The target was the Phage-Barnase-EndoU-ColicinE5/D-RelE like nuclease 2 domain-containing protein.

Target sequence: MESECIARSKNQVPIRLTEERWLHIVTSHTEMNGNILELIKTIEDPETITKGVSDELRCIRFFPNTHLGPKYLMVAYKELSPNDGFIITAYKTSTIRKLIGREIIWTKQS

Starting minibinder sequence: QISITEILRRILDNGGSYEEILEELVEEMEKEGYKRRFARLIIRSIRKYYRNPDEIREFFYRILNQ

The predicted pose of the binder on its target:
Amino acid sequence: MESECIARSKNQVPIRLTEERWLHIVTSHTEMNGNILELIKTIEDPETITKGVSDELRCIRFFPNTHLGPKYLMVAYKELSPNDGFIITAYKTSTIRKLIGREIIWTKQS
Amino acid sequence: QISITEILRRILDNGGSYEEILEELVEEMEKEGYKRRFARLIIRSIRKYYRNPDEIREFFYRILNQ
């Protein structure tokens, strides 16, 4: 049921990541190699959640010190039900601009 | 349930050799319900980029403090 759960979203939905999906992510976004722990933290403690394409959600978090310098991490995922969700993709980017162009659903208070 | 942040803190408190850090990460993740195969995927990624225990500890420290 939750055998491949790597984290719980802000809505407390268990979010799955298979080995196959992870390999796909790092092949498509090589900057993610070696950084699955940052992905997990972004889901567990996002700074912003936006809508993505269709019914996707996106967790966004800034990391001032990555192996590539300061970067925003975006993790796209779906919540299929209160008890099931999964990772779609993730990548790092230097700017937040295009990420927050989508509808913001939640923001950590400052 | 213990978050990944707490697992990393426990590992940093213990110190250890390169291999001891990686073995402890696997053990702590399994205690929290992560599959061993998934923990090993994380270890493989770490081995690709970090060559000694100081580099691994610095990586964990950065995750904890960001």

All structures and binding changes described here were computed predictions, not measurements.

The first variant put alanine in place of binder Ile4, which lay against target Ile40, and serine in place of Gln66, which touched target Lys41, Arg61 and Phe63 through Asn65. It was predicted to bind less tightly than the starting design, which remained the incumbent. No reliable pose emerged, so the loss could not be traced to either mutation.

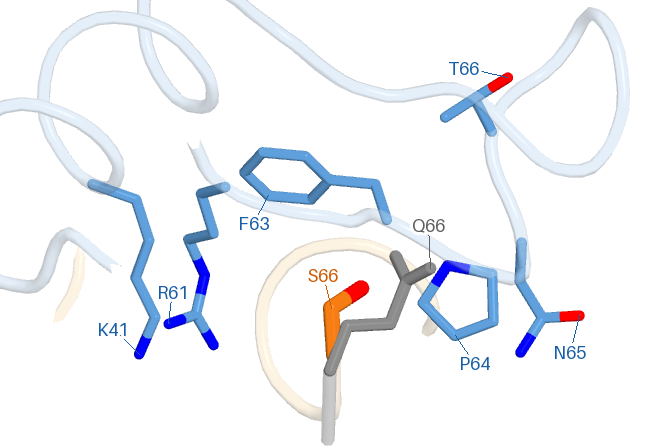
Serine (orange) in place of binder Gln66 (gray), with target residues including Lys41, Arg61 and Phe63 in blue. In every panel, a dashed line is a polar contact in that particular model; the description keeps to bonds found in a majority of the models.

Next came glutamine in place of Arg37, which had no steady partner, and tryptophan in place of Phe60, which rested on target Leu37. The predicted effect on binding was essentially nil, and neither was kept. Gln37 stayed unengaged and Trp60 still met target Leu37, suggesting that the larger ring fitted but added little.

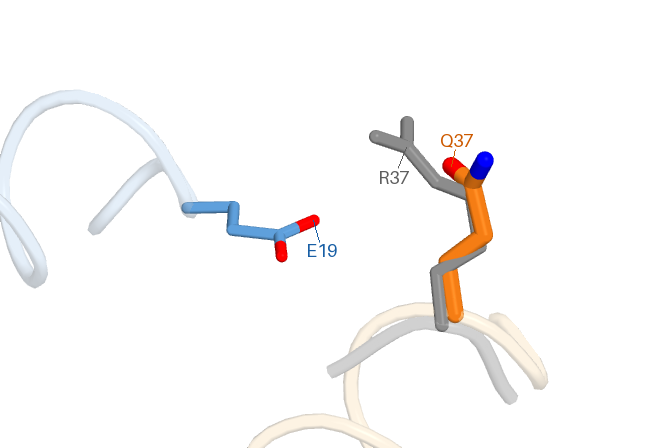
Glutamine in place of binder Arg37, with target Glu19.

Another variant carried phenylalanine in place of Ser45, leucine in place of Lys48 and phenylalanine in place of Gln66. Ser45 had touched target Gly34, Lys48 had grazed target Asn33, and Gln66 had lain along the target around Phe63. With these in place, predicted binding fell. The pose was too uncertain to reveal why.

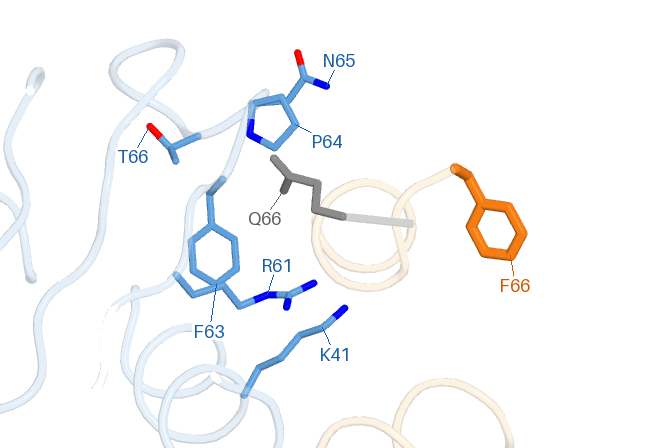
Phenylalanine in place of binder Gln66, overlaid on the earlier pose, with target Lys41, Arg61 and Phe63.

Lysine in place of Ile4 was paired with glutamine in place of Phe38. Both old residues had touched target Ile40, and Phe38 also met target Ile6 and Ile36. In the prediction, the pair seemed strongly unfavorable to binding. No dependable pose resulted, but polar groups plausibly suited this cluster of isoleucines poorly.

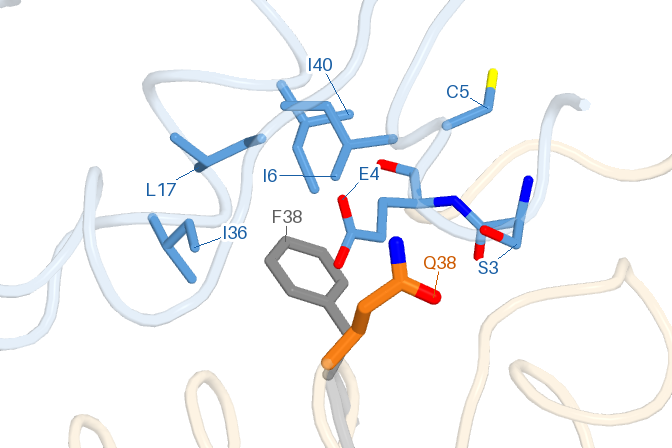
Glutamine in place of binder Phe38, overlaid on the earlier pose, with target Ile6, Ile36 and Ile40.

The next variant had isoleucine in place of Tyr34, tryptophan in place of Ile63 and leucine in place of Gln66. Tyr34 had contacted target Ile6, Ile63 target Leu37, Glu38 and Lys41, and Gln66 the target stretch around Phe63. Here the mutations lowered predicted binding. The binder could not be placed confidently, leaving the cause open.

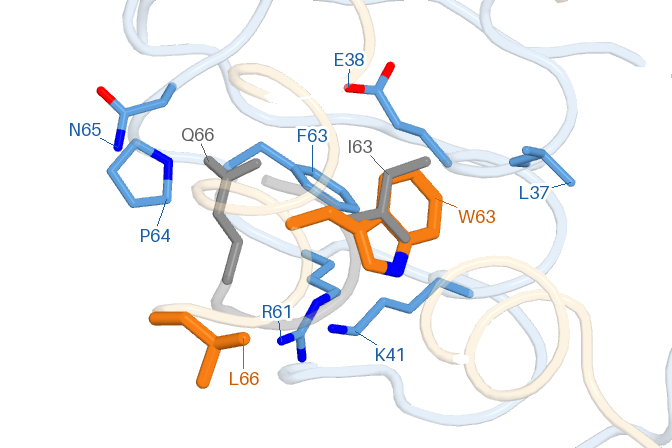
Tryptophan in place of binder Ile63 and leucine in place of Gln66, overlaid on the earlier pose, with target Leu37, Lys41 and Phe63.

Lysine was then tried in place of Tyr49, a residue of the binder's third helix that leaned on target Asn33 and Gly34. This variant was expected to bind far more tightly, and it became the incumbent. Lys49 hydrogen-bonded to the backbone of target Gly34. Elsewhere, binder Thr5 gained hydrogen bonds to target Glu44, while binder Arg44 lost its salt bridge to target Glu19. A flexible amine probably suited the target loop's backbone better than a bulky ring did, although the distant adjustments may also have helped.

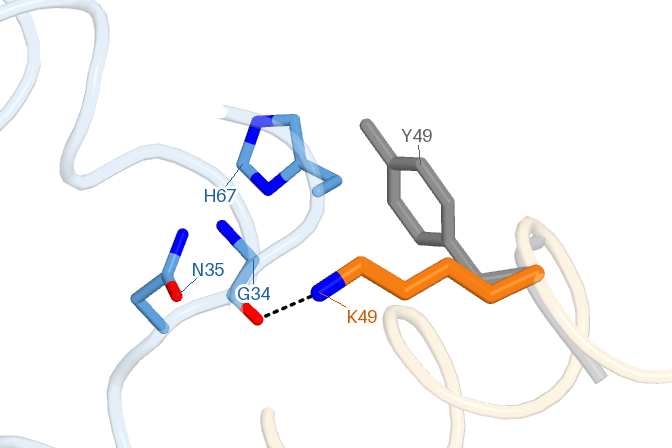
Lysine in place of binder Tyr49, with the old binder overlaid on the new pose beside target Gly34, Asn35 and His67.

In the new incumbent, Arg37 formed a salt bridge with target Glu4 and contacted target Leu17 through Glu19, while Ile42 sat against target Ile36 and Leu37. The computed effect of asparagine in place of Arg37, together with methionine in place of Ile42, was to reduce binding sharply. Met42 kept both partners, but Asn37 only brushed target Glu19. The lost arginine contacts were a likely cause, though the pairing prevented a firm assignment.

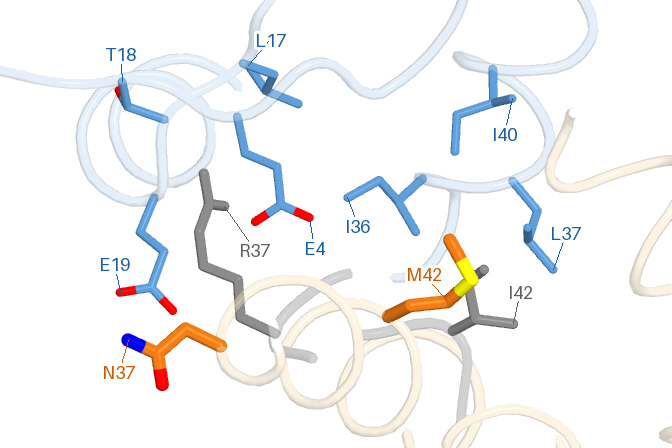
Asparagine in place of binder Arg37 and methionine in place of Ile42, with target Glu4, Glu19, Ile36 and Leu37.

A single mutation followed, lysine in place of that same Arg37. With lysine there, predicted binding fell. The salt bridge to target Glu4 survived, but the hydrogen bond to the backbone of target Leu17 disappeared, as did packing against target Thr18 and Glu19. Charge alone apparently could not replace arginine's broad guanidinium group, which can engage several partners at once.

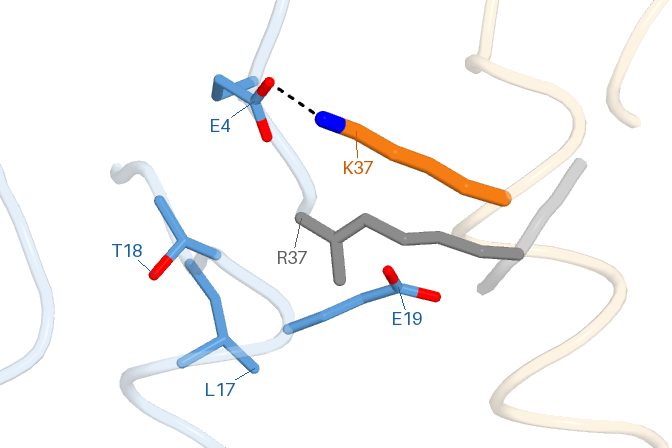
Lysine in place of binder Arg37, with target Glu4, Leu17, Thr18 and Glu19.

Serine in place of Lys35, a loop residue touching target Ser3 and Glu4, came with tyrosine in place of Phe59, a fourth-helix residue lying on target Leu37 and Glu38. The pair appeared favorable to predicted binding and was carried forward. Ser35 hydrogen-bonded to target Glu4, while Tyr59 preserved the ring's packing and added a hydrogen bond to target Glu38. Binder Arg44 also regained its salt bridge. Offering hydroxyls to acidic residues probably helped, but neither mutation could be credited alone.

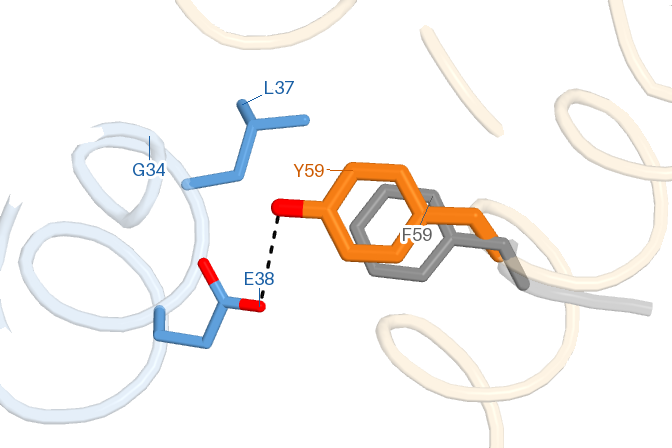
Tyrosine in place of binder Phe59, with target Gly34, Leu37 and Glu38.

Alanine was next put in place of Ile63, which nestled against target Leu37, Glu38 and Lys41. Here the mutation lowered predicted binding greatly, and no trustworthy pose remained. A methyl group was presumably too small to cover this face of the target helix.

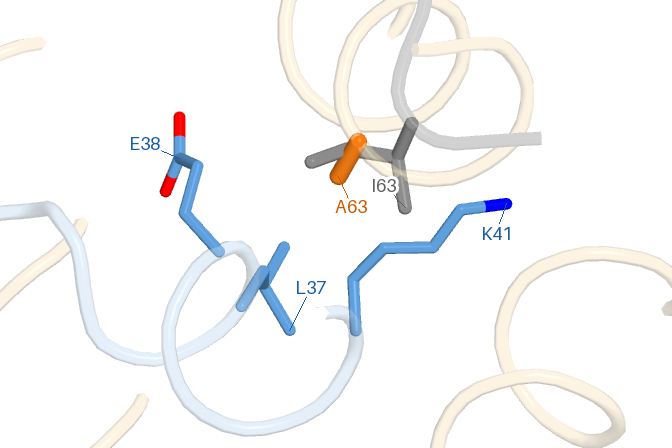
Alanine in place of binder Ile63, with target Leu37, Glu38 and Lys41.

Another variant combined isoleucine in place of Leu8, alanine in place of Leu41 and leucine in place of Ile46. Leu8 and Ile46 had touched target Leu37, and Leu41 target Trp22 and Ile36. It was predicted to bind less tightly than the incumbent. In a shifted pose, Ile8 kept its partner, Ala41 made only a backbone hydrogen bond to target Trp22, and Leu46 moved to target Gly34. Lost hydrophobic packing was a plausible explanation.

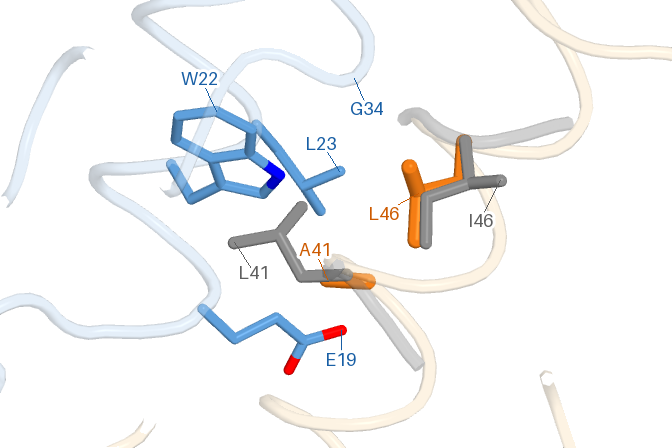
Alanine in place of binder Leu41 and leucine in place of Ile46, with the old binder overlaid on the new pose beside target Trp22 and Gly34.

Leucine was tried in place of Thr5, which hydrogen-bonded from the first helix to target Glu44. It did essentially nothing to computed binding and was not kept. Leu5 settled against target Ile40 and Lys41 while binder Ser3 bonded to target Glu44, apparently an even exchange.

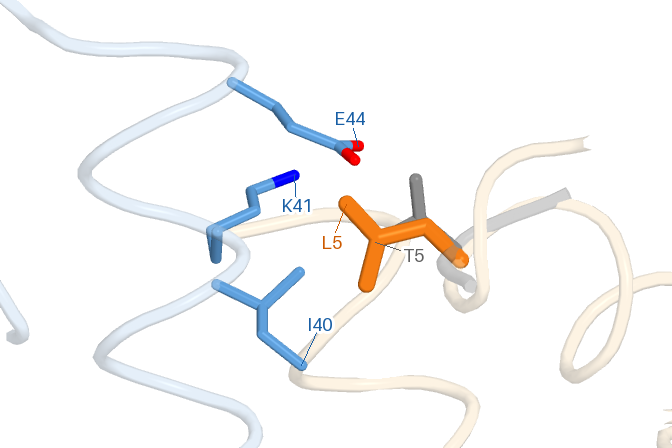
Leucine in place of binder Thr5, with target Ile40, Lys41 and Glu44.

Valine in place of Ile4, which met target Ile40, accompanied phenylalanine in place of Ile63, which covered target Leu37, Glu38 and Lys41. With both present, predicted binding stayed level, and the incumbent stood. Val4 merely skimmed the target, but Phe63 reproduced the isoleucine's contacts, suggesting that another large hydrophobic residue could serve there.

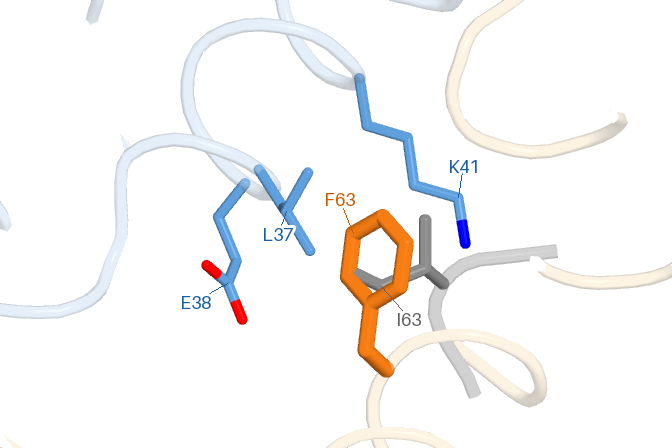
Phenylalanine in place of binder Ile63, with target Leu37, Glu38 and Lys41.

Next came tyrosine in place of Phe60 and valine in place of Leu64, residues that had only grazed target Leu37 and Lys41, respectively. As modelled, the pair seemed highly unfavorable to binding. Tyr60 had no lasting contact, Val64 reached target Leu37, and binder Ser35 and Phe38 lost contacts with target Glu4. The local changes did not readily explain so large a loss.

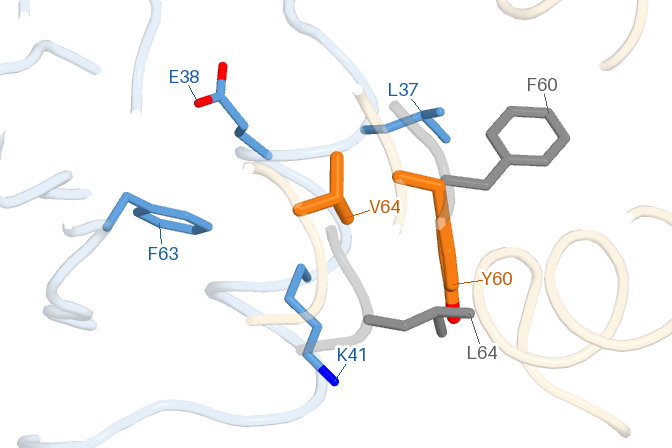
Tyrosine in place of binder Phe60 and valine in place of Leu64, with the old binder overlaid on the new pose beside target Leu37 and Lys41.

Methionine in place of Phe38, then resting on target Glu4 and Ile6, was paired with tyrosine in place of Arg44, the salt-bridge partner of target Glu19. Here the mutations kept predicted binding steady and were not adopted. Met38 retained both partners, whereas Tyr44 found none. The salt bridge was apparently dispensable, or offset by new contacts from binder Ile4 and Leu41.

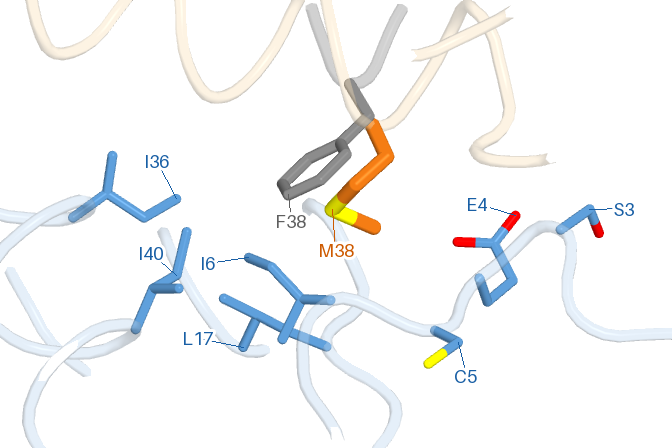
Methionine in place of binder Phe38, with target Glu4, Cys5 and Ile6.

A further variant had isoleucine in place of Leu8, arginine in place of Tyr34 and isoleucine in place of Lys48. Leu8 had touched target Leu37, Tyr34 had brushed target Glu4 and Cys5, and Lys48 had hydrogen-bonded to target Asn33. It was expected to bind more tightly and became the incumbent. Ile8 stayed on target Leu37, Arg34 met target Ser3 and bonded to the backbone of target Cys5, and Ile48 lay against target Gly34. These loop contacts may have outweighed the bonds lost between binder Ser35 and target Glu4, though no mutation was tested alone.

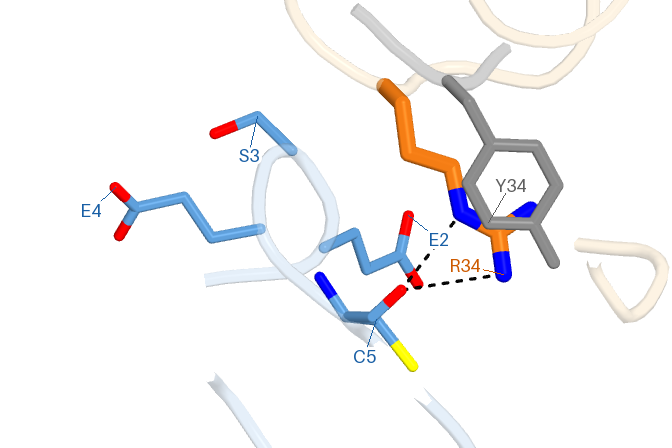
Arginine in place of binder Tyr34, with target Glu2, Ser3, Glu4 and Cys5.

Aspartate in place of Ser45 was combined with methionine in place of Lys49. Ser45 had bonded to the target backbone at Asn35 and Ile36, and Lys49 had done so at Gly34 while forming a salt bridge with target Glu38. The predicted effect was to reduce binding. Asp45 bonded to target Gly34 instead, and Met49 kept only its packing there. Removing a positive charge and adding a negative one near target Glu38 was probably costly.

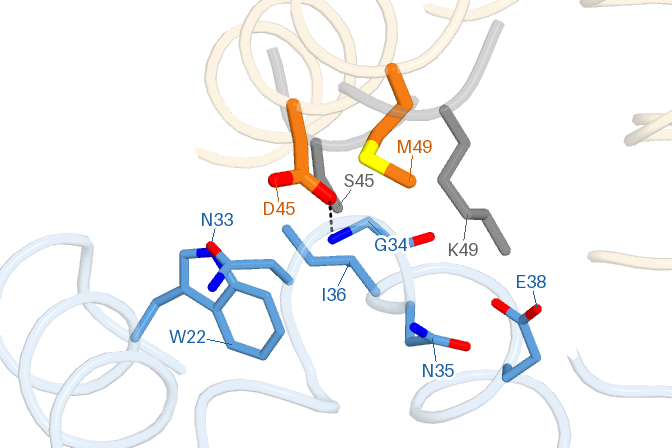
Aspartate in place of binder Ser45 and methionine in place of Lys49, with target Gly34, Asn35, Ile36 and Glu38.

The best design overall thus acquired Ile8, Arg34, Ser35, Ile48, Lys49 and Tyr59. It was predicted to bind far more tightly than the starting design, through a confidently modelled interface.

Final minibinder sequence: QISITEIIRRILDNGGSYEEILEELVEEMEKEGRSRRFARLIIRSIRIKYRNPDEIREYFYRILNQ

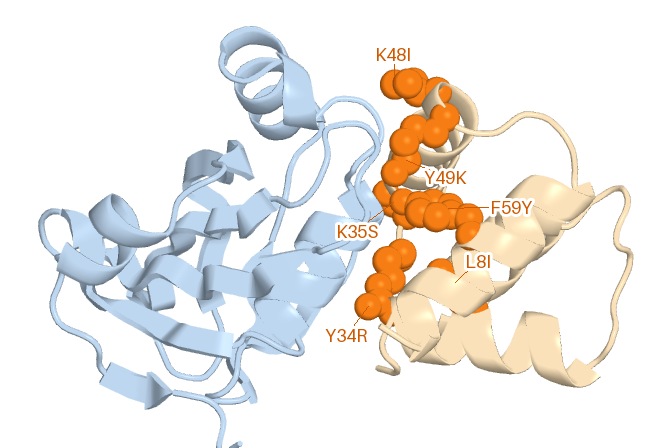
The final complex, with the target pale blue, the binder pale orange and the mutated side chains as orange spheres.

The predictions favored a binder that covered target Ile36, Leu37 and Ile40, along with Ile6 and Trp22, with sizeable hydrophobic side chains. Binder positions 4, 8, 38, 41, 42, 46, 59, 60 and 63 supplied them. The need for bulk was clearest at position 63, where isoleucine or phenylalanine served and alanine did not.

Around that patch, the predictions favored hydrogen-bond donors and positive charges facing the target's loop backbones and glutamates. Single mutations supported binder Lys49, beside target Gly34 and Glu38, and binder Arg37, which paired with target Glu4 and finally Glu19. Arginine at binder position 34, serine at 35 and 45, isoleucine at 48 and tyrosine at 59 had support only from combined changes. On similarly combined evidence, the changes to avoid were polar residues at binder positions 4 and 38, a small residue at 41, an acid or a ring at 45, tyrosine at 60 with valine at 64, and replacement of Gln66.